# Mutations in a minibinder against ribosomal protein uL6

The target was large ribosomal subunit protein uL6, from Bacteria candidate phyla.

Target sequence: MSRIGKKPIIIPAGVSITEVKGAVEVKGPKGMVSVPNVQYIKLNITAAEIVVERTNDQKQARANHGLIRSLLQNAVVGVTEGFVKTLKLVGTGYRVQAKGQGISLAVGFSHTVEVPAKDGLSFSVQGNDTIVITGVDKQRVGQIAAEIRSIRPPEPYKGKGVRYQDEVVRRKQGKTASA

Starting binder: NLERKIELMEITTELFLRLMRVLRKDIRDLRRKGKGTRKARRKIREIRKWMRITTKDYFEKMRAIMNQ

The predicted pose of the binder on its target:
């Protein structure tokens, strides 16, 4: 992998980039994402692409360059395609259901855990064991998915818990179920 | 990048508080319905242990977000 920050970011049709005080607004068909400004970074914005340039060669400028390039690329993808995380509930009695625009998880506590709707995030429940999380902000989609998984993470023996759809859950054999 | 850190912290904090509310509700129900039985007291101890673990995990997450 070469350095991320040097490659231009392509601006697809339907996406507009606006520099405002303190941030860069990326708007597209699915919504808008705001990317904060950082020191030592200049953006060259044309009709077709964004080029991220650092104003010096200091360590902080190089770090900021890569960070901002990644955030802008993710913002463009988010407002056009969107980001998706899919969670699976595994185990007898573990279930999820829609509740308004949010969800309700039954994962072994005496009461359900409710996760309310969040601006910029969409929950879709498939069956009683699958949560599809979509949104325009990659970090927010990732964070809410990780937090929902943390409510009851997969245990190492039977794999019971909330896991990512593509997660490989390593299972121990021959041990007690105390873990 | 403070604004982004705040957004991530808000998601983490909301789910933490909701989980703690569920666990506290479970304890309240066990005290009321279990009336001091050994089974109810044992379950309450297990829930309190889970609350401590979840709280420690929460503060570790908050420090990690702030130190990014």
């Amino acid at each position: 992998m070469s350095r991320i920050g040097k490659k231009p970011i392509i601006i697809p049709a339907g996406v507009s980039i606006t520099e405002v005080k303190g941030a860069v607004e990326v708007k597209g068909p699915k919504g808008m994402v705001s990317v904060p400004n950082v020191q030592y970074i200049k953006l060259n914005i044309t009709a077709a692409e964004i080029v991220v340039e650092r104003t010096n060669d200091q360590k902080q400028a190089r770090a900021n360059h890569g960070l901002i390039r990644s955030l802008l690329q993710n913002a463009v993808v988010g407002v056009t395609e969107g980001f998706v995380k899919t969670l699976k509930l595994v185990g007898t009695g573990y279930r999820v259901q829609a509740k308004g625009q949010g969800i309700s998880l039954a994962v072994g506590f005496s009461h359900t855990v409710e996760v309310p709707a969040k601006d910029g995030l969409s929950f879709s429940v498939q069956g009683n064991d699958t949560i599809v999380i979509t949104g325009v902000d990659k970090q927010r989609v990732g964070q809410i998915a990780a937090e929902i998984r943390s409510i009851r993470p997969p245990e190492p023996y039977k794999g019971k818990g909330v896991r990512y759809q593509d997660e490989v859950v390593r299972r121990k054999q021959g041990k007690t179920a105390s873990a | 990048n403070l604004e982004r850190k705040i957004e991530l912290m808000e998601i983490t904090t909301e789910l933490f508080l909701r989980l703690m509310r569920v666990l506290r509700k479970d304890i309240r129900d066990l005290r009321r319905k279990g009336k001091g039985t050994r089974k109810a007291r044992r379950k309450i101890r297990e829930i309190r242990k889970w609350m401590r673990i979840t709280t420690k995990d929460y503060f570790e997450k908050m420090r990690a977000i702030m130190n990014q």

All structures were generated by a model, and the effects on binding were predicted from those interfaces rather than measured.

## 1. p.Arg4Asn and p.Leu23Gln

With p.Arg4Asn and p.Leu23Gln, predicted affinity fell far below that of the starting binder. Binder Arg4 had formed a salt bridge with target Asp137 and a hydrogen bond to Gln139, while binder Leu23 had rested against target Phe109. The design could not be placed reliably, so lost charge pairing and lost hydrophobic contact were only plausible causes.

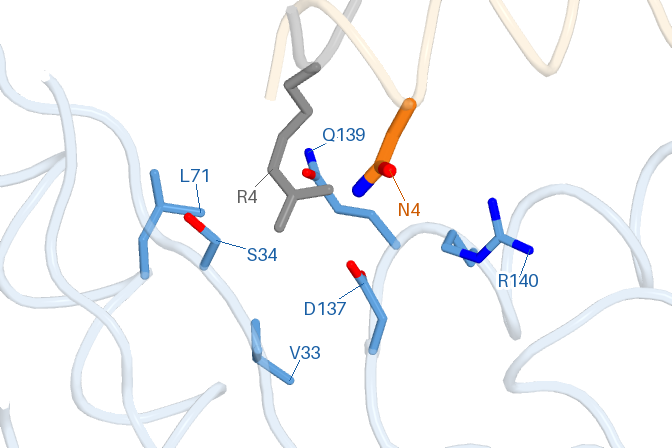
p.Arg4Asn overlaid on the earlier pose, with the old side chain gray, the new one orange, and target residues including Asp137 and Gln139 blue. The close-ups each come from a single predicted structure, whose polar contacts are dashed; some don't hold up in repeat predictions, and the text doesn't count them.

## 2. p.Leu19Phe and p.Val22Leu

The design carrying p.Leu19Phe and p.Val22Leu came out behind the running best in the prediction. Both original side chains had touched target Phe109, and the valine also met His111 and Val113. The replacements were still hydrophobic but larger, suggesting crowding, although their contacts remained uncertain.

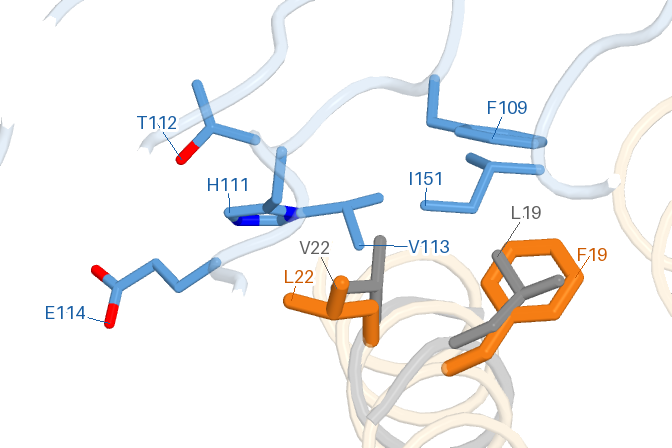
p.Leu19Phe and p.Val22Leu overlaid on the earlier pose, with target Phe109, His111 and Val113.

## 3. p.Val22Phe and p.Asp26Glu

Together, p.Val22Phe and p.Asp26Glu were predicted to weaken binding greatly. Binder Asp26 had hydrogen-bonded to the backbone of target Ser110. No dependable pose emerged, but glutamate may have been too long for that bond, and phenylalanine too bulky for the valine's site.

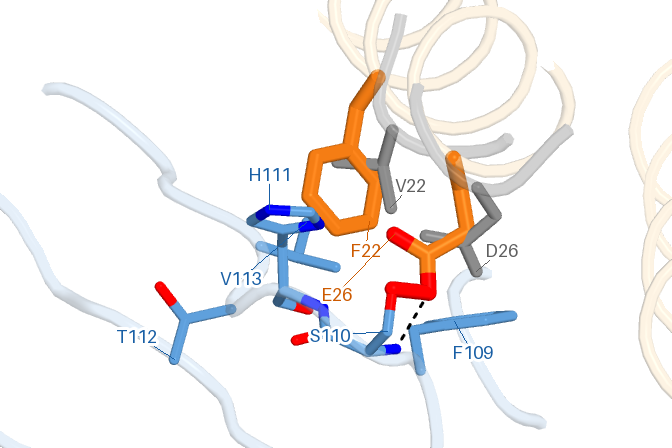
p.Val22Phe and p.Asp26Glu with target Phe109, Ser110 and His111.

## 4. p.Val22Phe and p.Lys61His

Predicted affinity fell sharply with p.Val22Phe and p.Lys61His. Lys61, on the binder's second helix, had made a salt bridge with target Glu147 and a hydrogen bond to Ser150. Shorter, mostly neutral histidine probably could not replace these. With the placement uncertain, this could not be separated from crowding at binder position 22.

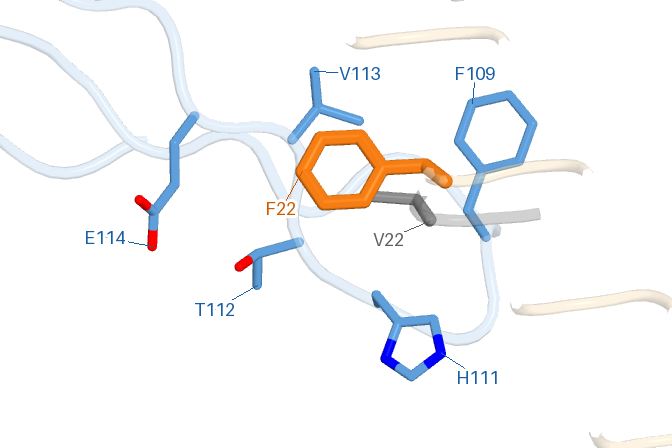
p.Val22Phe with target Phe109, His111 and Val113.

## 5. p.Glu14Asp and p.Val22Gly

The mutations p.Glu14Asp and p.Val22Gly left the design far behind in the prediction. Binder Glu14 had lain against target Pro116 and paired with Lys118. Aspartate shortened that reach, while glycine removed the valine's packing surface and may have loosened the helix. The model settled on no convincing arrangement.

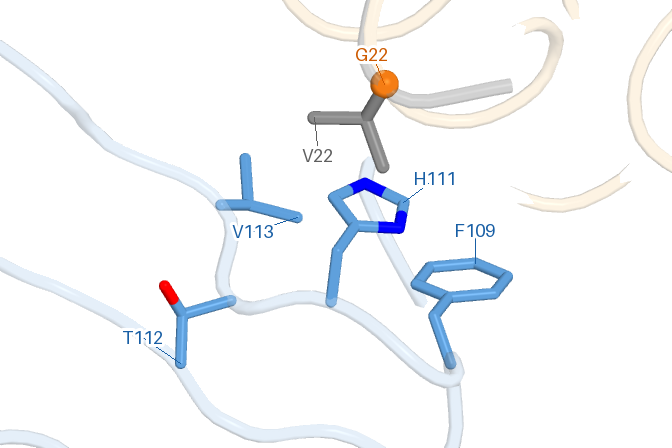
p.Val22Gly with target Phe109, His111 and Val113.

## 6. p.Leu8Ala and p.Leu23Ile

Combining p.Leu8Ala and p.Leu23Ile was predicted to weaken binding severely. Binder Leu8 had leaned on target Gln139 and Gln143, which alanine was perhaps too short to reach. Isoleucine's different branching could also have disturbed contact with target Phe109, but no reliable pose supported either explanation.

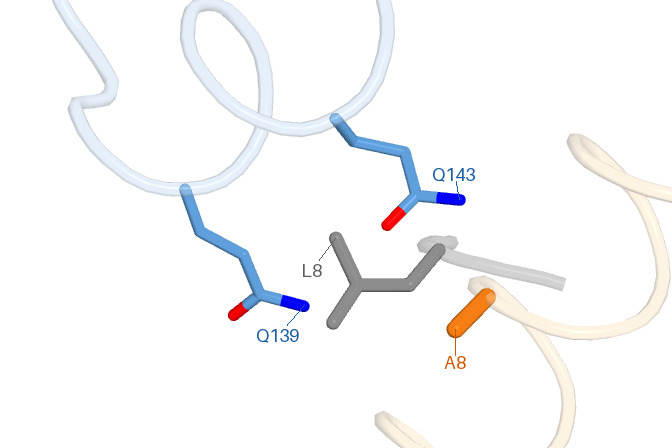
p.Leu8Ala with target Gln139 and Gln143.

## 7. p.Glu7Lys and p.Ile11Leu

With p.Glu7Lys and p.Ile11Leu, predicted affinity fell. Binder Lys7 removed a like-charge approach to target Asp137 but found no stable partner. Binder Leu11 kept target Gln143 and Ile144 while exchanging Arg140 for Lys118, and binder Leu8 gained a backbone hydrogen bond to target Gln143. Losing contact with target Arg140, or putting a positive charge near it, may have outweighed the gains.

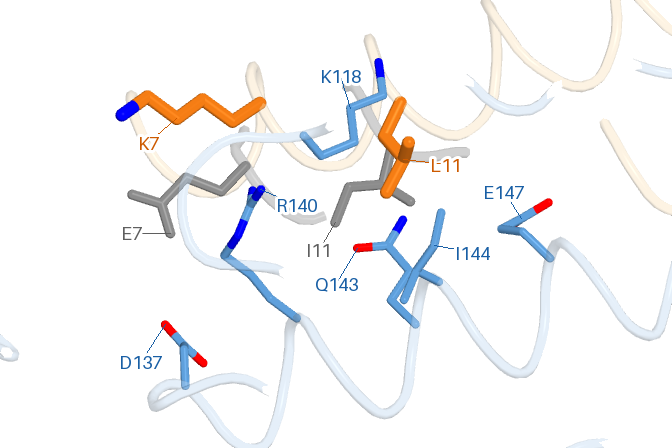
p.Ile11Leu and p.Glu7Lys with target Lys118, Asp137, Arg140 and Ile144.

## 8. p.Ile11Leu and p.Glu14Leu

The pair p.Ile11Leu and p.Glu14Leu came out far behind in the prediction. Leucine at binder position 14 could not keep the salt bridge to target Lys118, and reshaping position 11 may have disturbed packing against target Arg140, Gln143 and Ile144. The new contacts were unresolved.

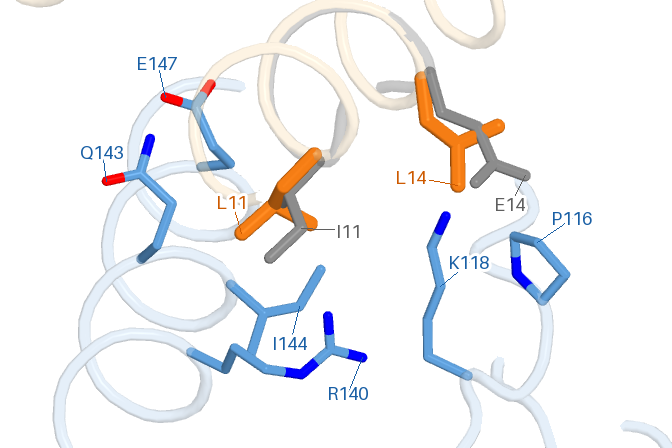
p.Ile11Leu and p.Glu14Leu overlaid on the earlier pose, with target Pro116, Lys118 and Ile144.

## 9. p.Leu15Glu and p.Lys25Gln

Predicted affinity dropped steeply with p.Leu15Glu and p.Lys25Gln. Binder Leu15 had nestled among target Val115, Ile144, Glu147 and Ile148, and binder Lys25 had touched target His111. Although the pose was uncertain, burying a carboxylate in a largely hydrophobic pocket beside another glutamate seemed the likelier problem.

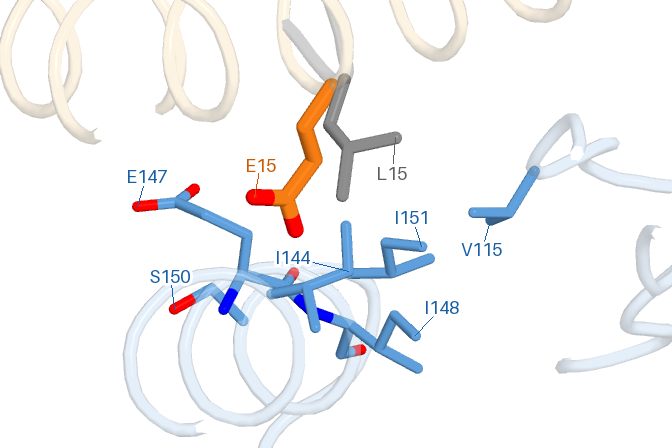
p.Leu15Glu overlaid on the earlier pose, with target Val115, Ile144, Glu147 and Ile148.

## 10. p.Leu15Phe and p.Ile47Ala

The design carrying p.Leu15Phe and p.Ile47Ala came out far ahead in the prediction and replaced the starting binder as the running best. Binder Phe15 kept leucine's partners and also reached target Ile151, suggesting that the ring filled the pocket better. Binder position 47 made no lasting target contact before or after, though an indirect contribution remained possible. Elsewhere, binder Glu7 gained a salt bridge with target Arg140, and binder Trp50 met target Arg152.

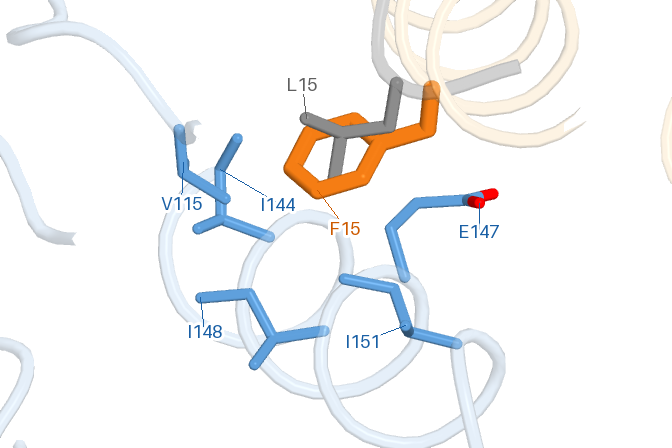
p.Leu15Phe with target Val115, Ile144, Ile148 and Ile151.

## 11. p.Glu7Met and p.Glu14Ser

Adding p.Glu7Met and p.Glu14Ser was predicted to strengthen binding, and both were carried forward. At binder position 7, a salt bridge to target Arg140 gave way to packing against Gln139 and Arg140. Binder Ser14 only grazed target Lys118, where glutamate had formed a salt bridge. These contacts did not readily explain the gain, but suggested that neither bridge was essential.

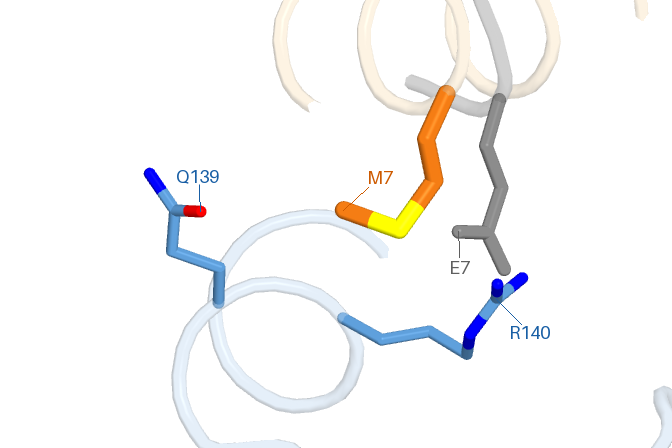
p.Glu7Met with target Gln139 and Arg140.

## 12. p.Phe15Leu and p.Leu19Phe

With p.Phe15Leu and p.Leu19Phe, predicted affinity fell far below the running best. No trustworthy pose resulted. Restoring leucine presumably gave up the ring's contact with target Ile151, and a ring one helical turn away, beside target Phe109, apparently did not compensate.

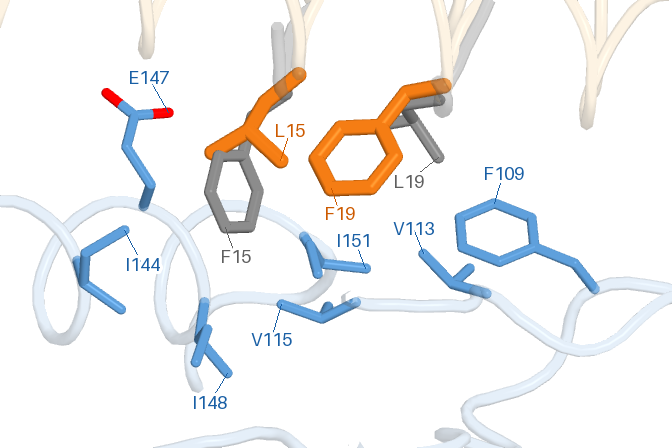
p.Phe15Leu and p.Leu19Phe overlaid on the earlier pose, with target Phe109, Val115 and Ile151.

## 13. p.Ile11Met and p.Val22Thr

The mutations p.Ile11Met and p.Val22Thr were predicted to weaken binding greatly. Binder Ile11 had sat against target Gln143 and Ile144, where flexible methionine may have fitted less well. Threonine matched valine's size but would have brought a hydroxyl toward target Phe109 and Val113. Neither idea could be checked against a dependable structure.

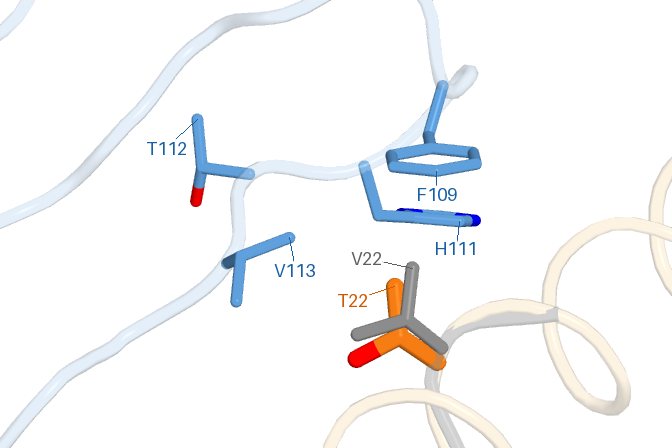
p.Val22Thr overlaid on the earlier pose, with target Phe109, His111 and Val113.

## 14. p.Leu8Glu and p.Val22Ala

Introducing p.Leu8Glu and p.Val22Ala put the design far behind in the prediction. Glutamate added a charge where binder Leu8 had touched target Gln143, and alanine probably underfilled the valine's site. The binding geometry was again unclear.

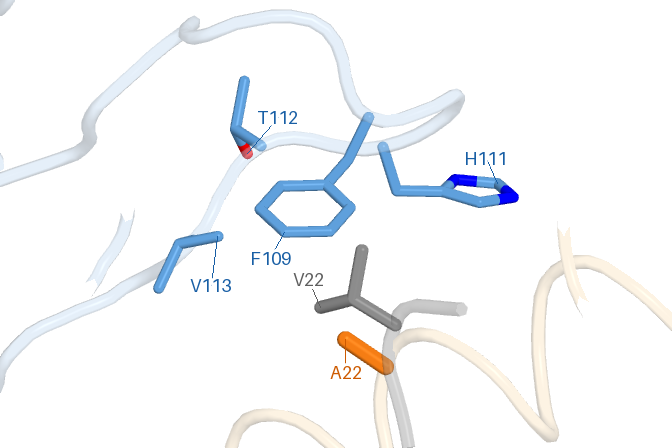
p.Val22Ala with target Phe109, His111 and Val113.

## 15. p.Met7Glu and p.Leu8Gln

Predicted affinity rose with p.Met7Glu and p.Leu8Gln, and both were kept. Binder Glu7 recovered its salt bridge with target Arg140. Binder Gln8 lay against target Gln139 and Gln143, with a backbone hydrogen bond to the latter, so a neutral amide seemed to suit this polar patch. Binder Arg4 left target Gln139 for Pro36, and binder Ile11 reached target Lys118. Neither mutation could be credited alone.

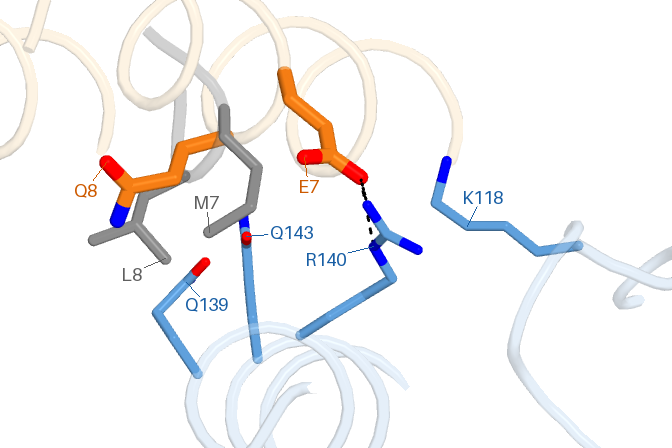
p.Leu8Gln and p.Met7Glu with target Gln139, Arg140 and Gln143.

## What the predictions favored

Design 15 was the overall best, far ahead of the start in the prediction and with a confidently modelled interface. It carried p.Leu8Gln, p.Glu14Ser, p.Leu15Phe and p.Ile47Ala.

Final binder: NLERKIEQMEITTSFFLRLMRVLRKDIRDLRRKGKGTRKARRKIREARKWMRITTKDYFEKMRAIMNQ

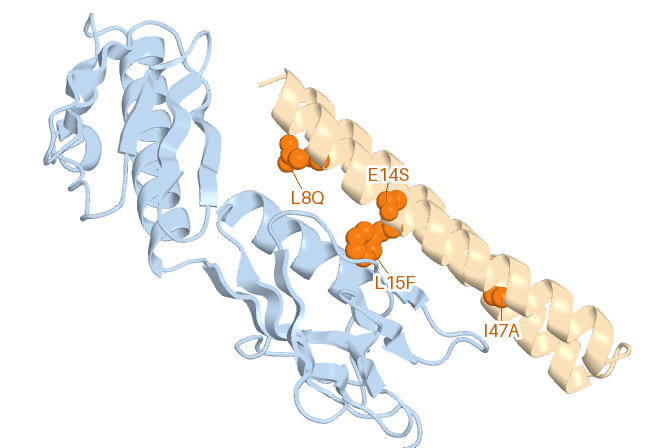
The final complex, with the target pale blue, the binder pale orange and side chains differing from the start as orange spheres.

Because mutations came in pairs, preferences at single positions remained inferences. The predictions favored a hydrophobic stripe along the binder's first helix: Ile11 against target Ile144, aromatic Phe15 in the pocket reaching target Ile151, and aliphatic Leu19, Val22 and Leu23 around target Phe109, joined by binder Trp50.

Polar contacts bordered this stripe. Binder Arg4, Glu7 and Lys61 complemented the charges of target Asp137, Arg140 and Glu147, respectively, while binder Thr12, Asp26 and Asp29 supplied hydrogen bonds. Favored designs had glutamate or methionine at position 7, leucine or glutamine at 8, and tolerated serine at 14.

The predictions argued against an acid at binder position 15, a ring at 19, and replacing Ile11 or Leu23. Most consistently, every design that replaced binder Val22 came out behind, whether the substitute was larger, smaller or more polar.